# A nanobody against PemK, side chain by side chain

Here is our target, the growth inhibitor PemK from Actinotalea ferrariae: MVSLSVEAGDLVLVSYPFSAHADEPYKPRPVLVVNAVRQGDETLLCAMVTSNERRWSRPKPGDIRIEEWQEAGLPLQSVIRTRRVWTAEHRDLIRAFGKVSGETLEAARTQLIDLITRAA

And here is the nanobody we start from: QVQLVESGGGLVQAGGSLRLACIASGRTSSILDMAWFRQAPGKEREFVAAIVLNVDYTYYGESVKGRFTISRDNAKNTVYLQMNRLKPEDTAVYFCAAGSEQRIILHRAESYDFWGQGTQVTVSS

Folding the sequences together gives this model.
Amino acid sequence: MVSLSVEAGDLVLVSYPFSAHADEPYKPRPVLVVNAVRQGDETLLCAMVTSNERRWSRPKPGDIRIEEWQEAGLPLQSVIRTRRVWTAEHRDLIRAFGKVSGETLEAARTQLIDLITRAA
Amino acid sequence: QVQLVESGGGLVQAGGSLRLACIASGRTSSILDMAWFRQAPGKEREFVAAIVLNVDYTYYGESVKGRFTISRDNAKNTVYLQMNRLKPEDTAVYFCAAGSEQRIILHRAESYDFWGQGTQVTVSS
């Protein structure tokens, strides 16, 4: 039996618990795996990926355009929302798609590190 | 082995609607994704829409987003493509595809293992 394995930079579909809207419970979301994944790690740090046209044309602070979206395996121009992050377990993975470039991954990581460590 | 049979194609006036169906038969328990592609004369095959069957996650090509809807029937191995506000440039042979791979690029034809024979859609102005 082949299990789904993932690494940093992978674009995956996960089951995301949605709590803000009662009439829109769980729905699957594409996300970027941001953390380095080691043998035995059970937890993934994920950043939201969206194909919202307004986010592509007018990115907000922390947004990263996936300029190589076609090579990354996405059918539409997409943006990484580094201000929308959460943890997932491997059991929450539904499918794996493609992978962003090393440059895109590092840009997303830089945004997260800046958010965590920035001066007030 | 999986067989896919499309139906619902035909001639329709611009601005009209059409609903395609794709019925899967055979060893359908291995199917994880289904998709629609289309090919107009003299053009490359173009991605239209895809659905991840277990969670109904849908993806659409740029040229059809907002006009077409992919869905499935929970009681059957059938996937639908509802096509609204049709334009002459939607004229093409529409193909149903199915895939069983754990990793998939939903909009790329080579991701899909099984294909139907296609159904013609013609939109007159």
């Amino acid at each position: 039996m082949v299990s789904l394995s993932v690494e940093a930079g992978d674009l995956v579909l996960v089951s995301y618990p949605f709590s803000a809207h009662a009439d829109e419970p769980y729905k699957p979301r594409p996300v970027l795996v941001v953390n380095a994944v080691r043998q035995g790690d059970e937890t993934l740090l994920c950043a939201m990926v969206t194909s919202n046209e307004r986010r592509w044309s007018r990115p907000k602070p922390g947004d990263i355009r996936i300029e190589e979206w076609q090579e990354a395996g996405l059918p539409l121009q997409s943006v990484i929302r580094t201000r929308r992050v959460w943890t997932a377990e491997h059991r929450d993975l539904i499918r794996a798609f493609g992978k962003v470039s090393g440059e895109t991954l590092e840009a997303a990581r830089t945004q997260l590190i800046d958010l965590i460590t920035r001066a007030a | 082995q999986v067989q896919l049979v499309e139906s619902g194609g035909g001639l329709v006036q611009a601005g009209g609607s059409l609903r395609l169906a794709c019925i899967a038969s055979g060893r359908t328990s291995s199917i994880l994704d289904m998709a629609w592609f289309r090919q107009a004369p003299g053009k490359e095959r173009e991605f239209v829409a895809a659905i991840v069957l277990n969670v109904d996650y849908t993806y659409y090509g740029e040229s059809v987003k907002g006009r077409f809807t992919i869905s499935r029937d929970n009681a059957k191995n059938t996937v639908y493509l509802q096509m609204n506000r049709l334009k002459p440039e939607d004229t093409a042979v529409y193909f149903c595809a199915a895939g069983s791979e754990q990793r998939i690029i939903l909009h790329r034809a080579e991701s899909y293992d099984f294909w139907g024979q296609g159904t013609q859609v013609t939109v007159s102005s």

The site centers on the target's strand from I94 to F97. Around it lie the amino-terminal residues with D10, a nonpolar patch of L13, P28 and P30, and the loop from G73 to L76. We number each chain sequentially, without an antibody numbering scheme.

Every structure and outcome here is a model's prediction, plausible but untested by experiment. At each step we make replacements in the nanobody and compare the result with the parent sequence, the best design up to that point.

## R103E

We begin in CDR3 with R103E, which gives a poorer predicted binder. The arginine forms a salt bridge with the target's D10, hydrogen-bonds to the S5 backbone and rests against A96. With glutamate, the nanobody docks differently, pairing this residue with the target's R84. Presumably an acid is unwelcome beside D10.

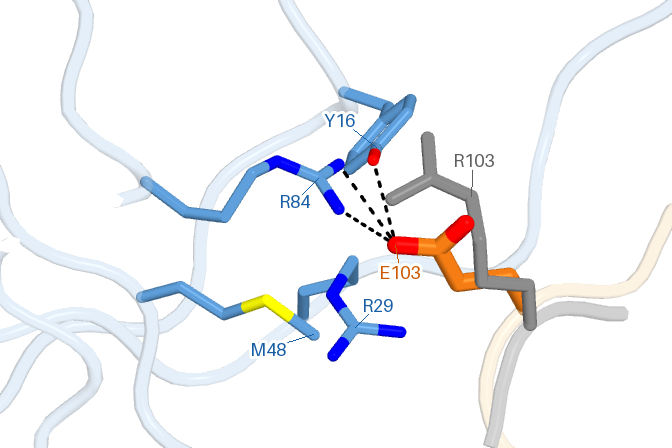
R103E with the old binder laid onto the new pose, showing the old side chain in gray, the new in orange, and target residues Y16, R29, M48 and R84 in blue. In every panel, a dashed line is a polar contact in that particular model; the description keeps to bonds found in a majority of the models.

## L32F

Over in CDR1, L32F leaves predicted binding about the same. Both side chains lie against the target's R95. The variant adds a backbone hydrogen bond to that arginine, without apparent benefit, so we keep leucine.

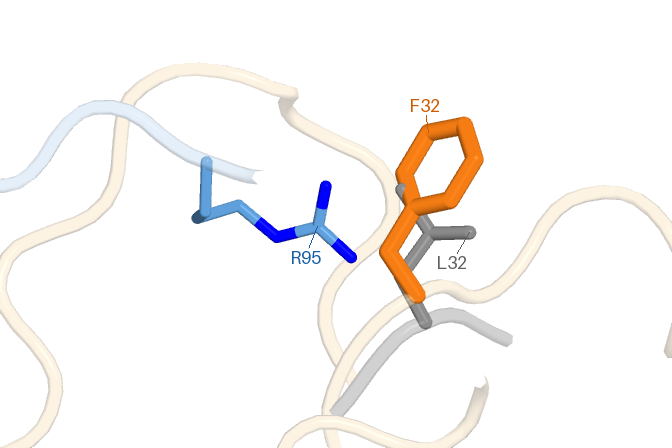
L32F beside the target's R95.

## E101S/Q102L/L106F

Changing CDR3 by E101S/Q102L/L106F makes a better predicted binder, and this becomes the parent sequence. Before, E101 and Q102 both made backbone hydrogen bonds to the target's R95. Now S101 only grazes it, while L102 meets the target's V2 and pairs backbone to backbone with A96. F106 keeps the old leucine's contact with F97 and reaches R95 too, and the nanobody's framework F47 settles against P75.

The added nonpolar contact plausibly helps, but we cannot credit any single replacement.

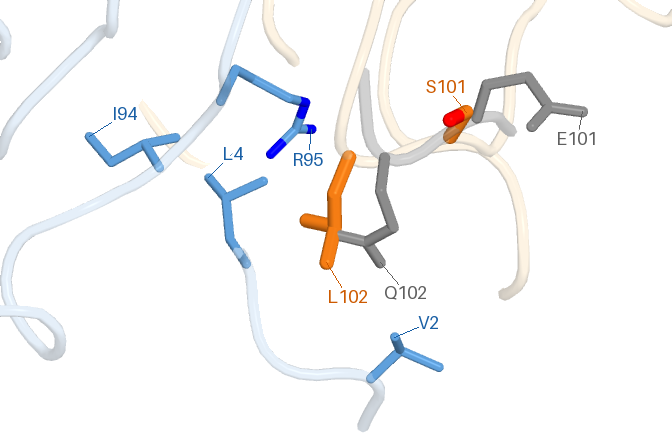
Q102L and E101S with the target's V2, L4, I94 and R95.

## V52I/L102E/I105P

With V52I/L102E/I105P, we get a far poorer predicted binder, and the pose shifts. In CDR2, residue 52 loosens its contact with the target's L13. E102 gives up the packing on V2 and the backbone bond to A96, although P105 still touches G73 as isoleucine did.

Elsewhere, the nanobody's I104 loses its bond to A96, L32 its bond to R95, and Y57 its contact with P30. The new charge or the stiff proline may disturb CDR3, but all three replacements remain suspects.

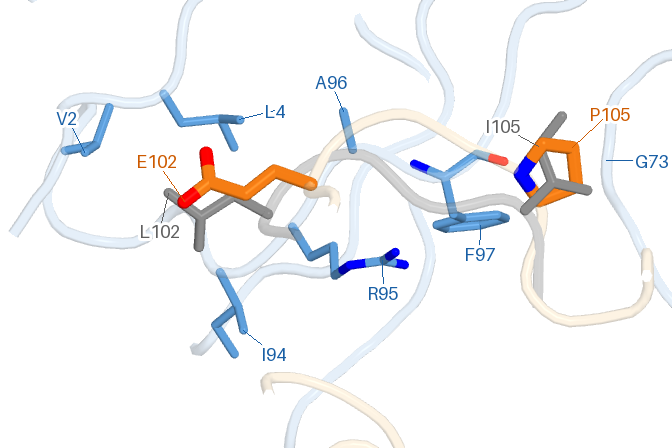
L102E and I105P among target residues including V2, G73 and A96.

## D33G/R103L/R108E

Next, D33G/R103L/R108E is also a much poorer predicted binder, with no reliable placement on the target. In the parent sequence, CDR1's D33 pairs with the target's R95 and R103 with D10, while CDR3's R108 just brushes Q70. Glycine and leucine cannot make those salt bridges. That is a likely cause, though the individual effects are mixed together.

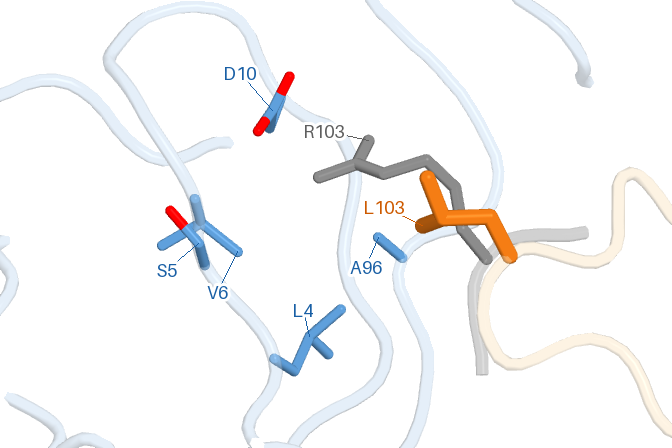
R103L laid onto the earlier pose, near the target's L4, S5, V6, D10 and A96.

## V52W

V52W by itself yields a far poorer predicted binder, for which no convincing pose emerges. The valine fits against the target's L13, and tryptophan is probably too bulky for that space.

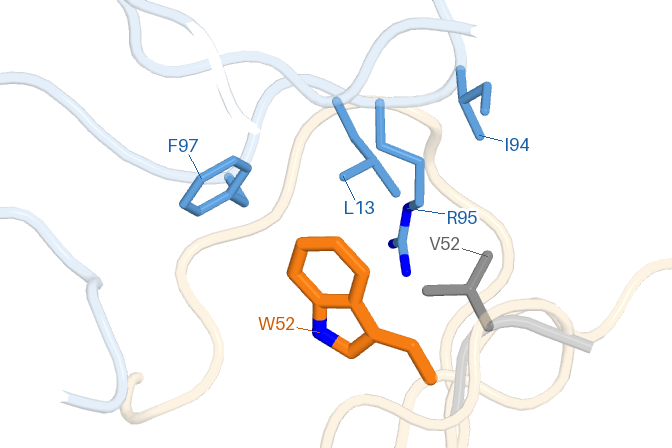
V52W with the target's L13, I94, R95 and F97.

## D33L

Predicted binding is much poorer with D33L, and again the docking is uncertain. Leucine is roughly the size of aspartate but cannot form its salt bridge with the target's R95. Since nothing else changes, we have good reason to think this position needs its charge.

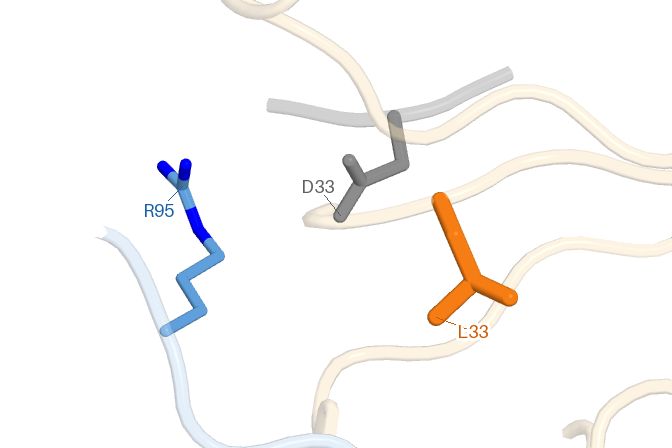
D33L beside the target's R95.

## H107V

Back in CDR3, H107V is a far better predicted binder, and we carry it forward. The histidine hydrogen-bonds to the target's G73 backbone and touches G73, L74 and P75. Valine keeps only the packing on G73 and P75.

Notice that the contacts alone do not explain the gain. Perhaps a compact nonpolar side chain fits this loop more easily, or avoids the cost of burying a polar ring.

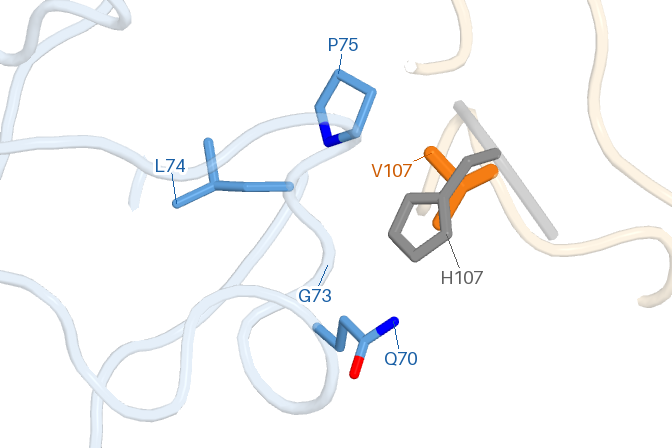
H107V with the target's Q70, G73, L74 and P75.

## L32K

L32K is neither a better nor a poorer predicted binder, so leucine stays. Lysine preserves both the packing against the target's R95 and the backbone hydrogen bond to it. Its long chain may hold the positive tip clear of the arginine.

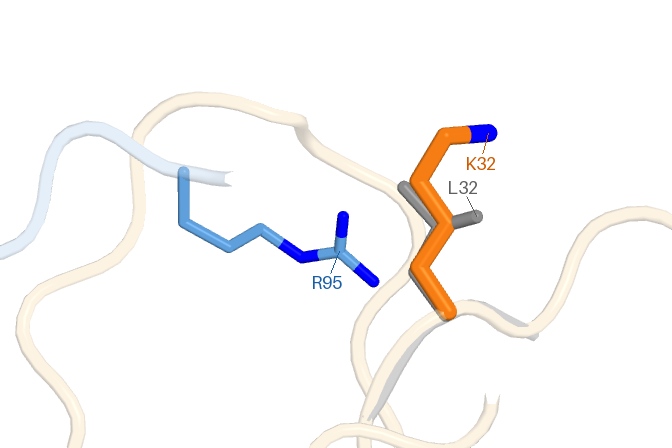
L32K next to the target's R95.

## L32E/N54Y/L102M

The combination L32E/N54Y/L102M produces a far poorer predicted binder that finds no dependable pose. In the parent sequence, L32 lies on the target's R95, CDR2's N54 skims I94 and R95, and L102 packs on V2 and L4 while bonding to A96. A large tyrosine might crowd the strand, but without a pose we cannot locate the trouble.

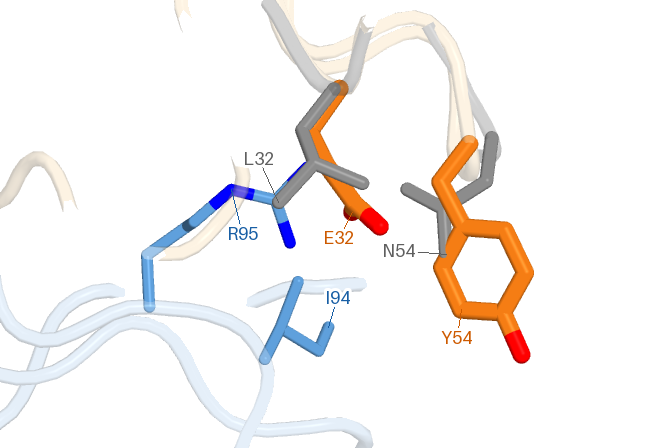
N54Y and L32E laid onto the earlier pose, beside the target's I94 and R95.

## L102D/I104M/V107H

From L102D/I104M/V107H comes a much poorer predicted binder. D102 touches the target's M1, abandoning V2, L4 and the backbone bond to A96. M104 retains its own bond to A96. H107 contacts G73 and L74 but leaves P75, and the nanobody's D33 stops packing against R95.

Restoring histidine undoes an earlier gain, so it probably contributes, and the aspartate may add to the damage.

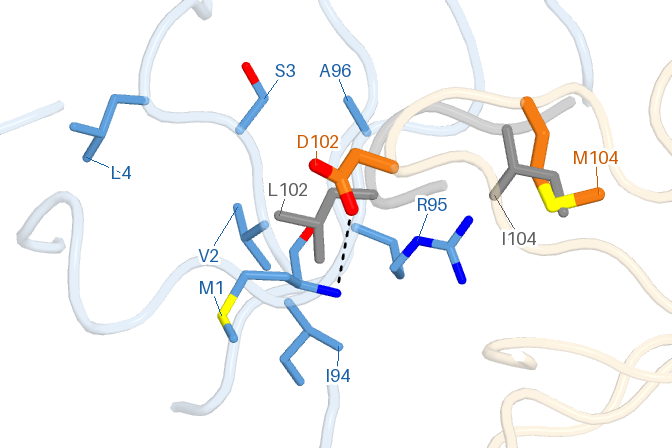
L102D and I104M with target residues including M1, V2, L4 and A96.

## Y57L

In CDR2, Y57L makes a poorer predicted binder. The tyrosine spans the target's L13, P28 and P30, whereas leucine reaches only L13. The nanobody's F106 picks up L13, but V55 loses I94. Aromatic rings pack well against prolines, and leucine seems too small to cover this patch.

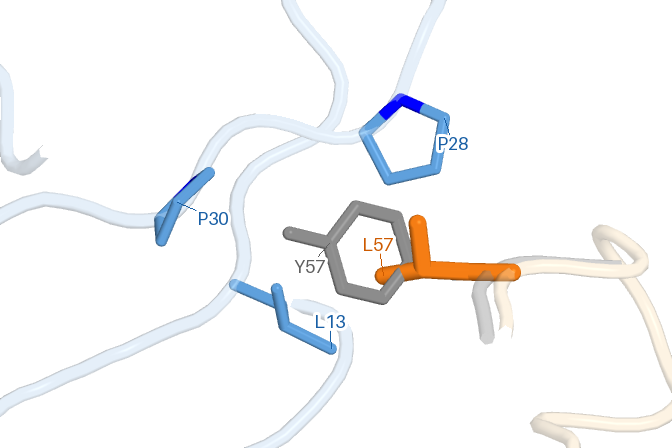
Y57L against the target's L13, P28 and P30.

## L32G

Removing a side chain with L32G makes no real difference to predicted binding, and the parent sequence stands. Glycine loses the packing on the target's R95 but keeps the backbone hydrogen bond, while the nanobody's I104 now touches R95. Together with phenylalanine and lysine, this suggests that side chain 32 matters little.

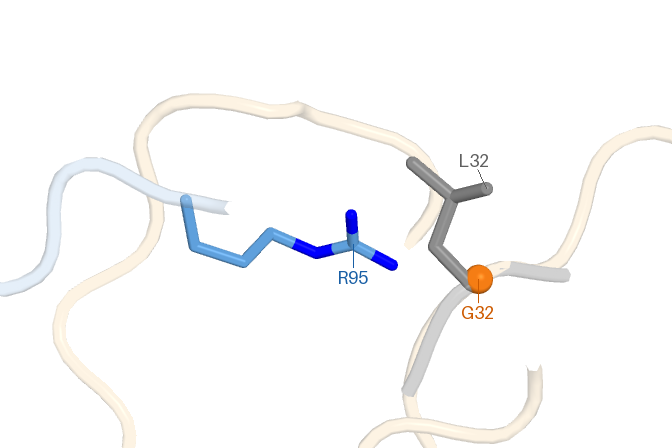
L32G alongside the target's R95.

## R103Y

R103Y is a far poorer predicted binder. Tyrosine still hydrogen-bonds to the target's S5 backbone and packs on A96, and it even adds L4. What disappears is the salt bridge with D10. As with glutamate, the evidence points to a need for positive charge, which extra packing does not seem to replace.

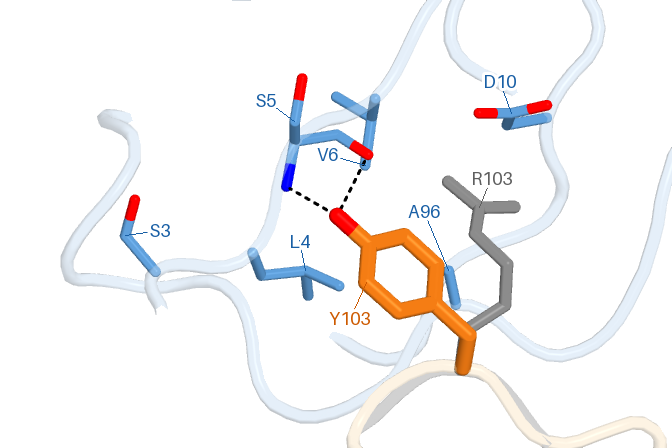
R103Y among target residues including L4, S5, D10 and A96.

## L32K/S100N/L102D

For L32K/S100N/L102D, the result is a poorer predicted binder. K32 keeps leucine's contacts with the target's R95, though the like charges now sit close. Residue 100, in CDR3, has no lasting target contact before or after. D102 holds the backbone bond to A96 but loses V2 and L4.

Because L32K alone was neutral, that lost packing is a reasonable suspect, although no variant isolates it.

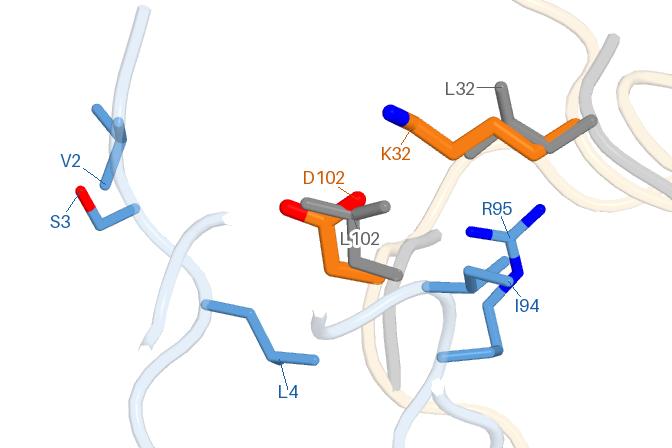
L102D and L32K with the target's V2, S3, L4, I94 and R95.

## L32Q/L102N/I104P

L32Q/L102N/I104P leaves us with a far poorer predicted binder. Q32 still packs on the target's R95 and hydrogen-bonds to it. But N102 only grazes L4, R95 and A96, and P104 touches R95, so both backbone bonds to A96 are gone. The nanobody's V52 and S101 gain contacts with R95, while D33 loses its packing there.

Proline has no backbone NH to donate, so it may break the pairing with the strand, though the other replacements could share the blame.

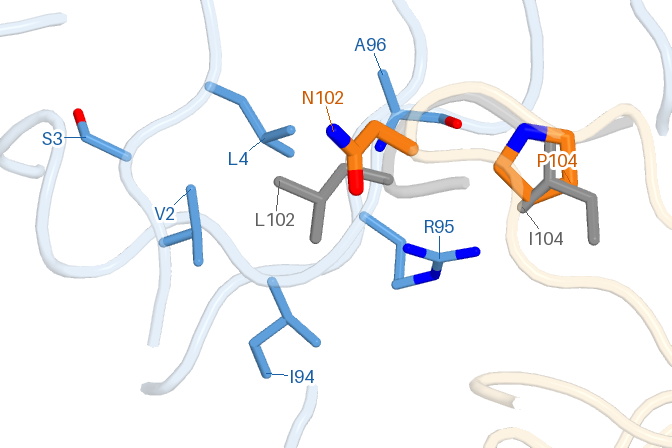
L102N and I104P with target residues including L4, R95 and A96.

## Y59F

With Y59F in CDR2, we have a better predicted binder, and it becomes the parent sequence. Tyrosine packs on the target's P75, and phenylalanine contacts F97 as well. Dropping the hydroxyl probably lets the ring settle more snugly into these nonpolar surroundings.

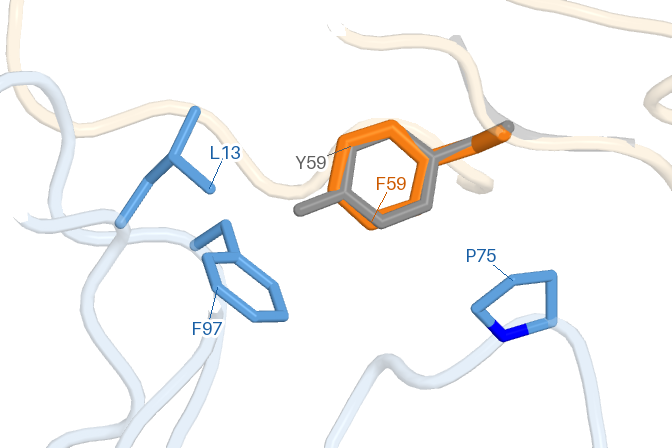
Y59F with the target's L13, P75 and F97.

## Y59F/E101S/Q102L/L106F/H107V together

Our best design carries these five replacements. It is a far better predicted binder than the starting nanobody, and its interface is modelled with confidence.

Here is its sequence: QVQLVESGGGLVQAGGSLRLACIASGRTSSILDMAWFRQAPGKEREFVAAIVLNVDYTFYGESVKGRFTISRDNAKNTVYLQMNRLKPEDTAVYFCAAGSSLRIIFVRAESYDFWGQGTQVTVSS

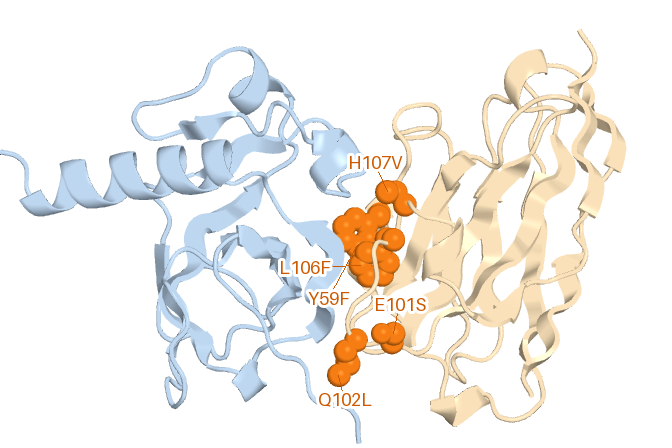
The final complex, with the target in pale blue, the nanobody in pale orange and the changed side chains as orange spheres.

So what does PemK want? The predictions favor complementary charges: the nanobody's D33 against the target's R95, and its R103 against D10. They also favor CDR3 backbone pairing with the target's A96 through positions 102 and 104.

Around those anchors, they favor well-fitted nonpolar surfaces. That means a small valine at nanobody position 52 against L13, a broad aromatic ring at 57 over P28 and P30, phenylalanine at 59 between P75 and F97, and valine at 107 on the G73 loop. L102 by the target's amino terminus and F106 on R95 and F97 fit this pattern, though neither was tested alone. Position 32 tolerates very different side chains.

The predictions argue against removing either anchoring charge, adding great bulk at 52, shrinking 57 or restoring histidine at 107. Less certainly, since we see them only in combinations, they also disfavor polar or acidic residues in place of L102 and proline at 104 or 105.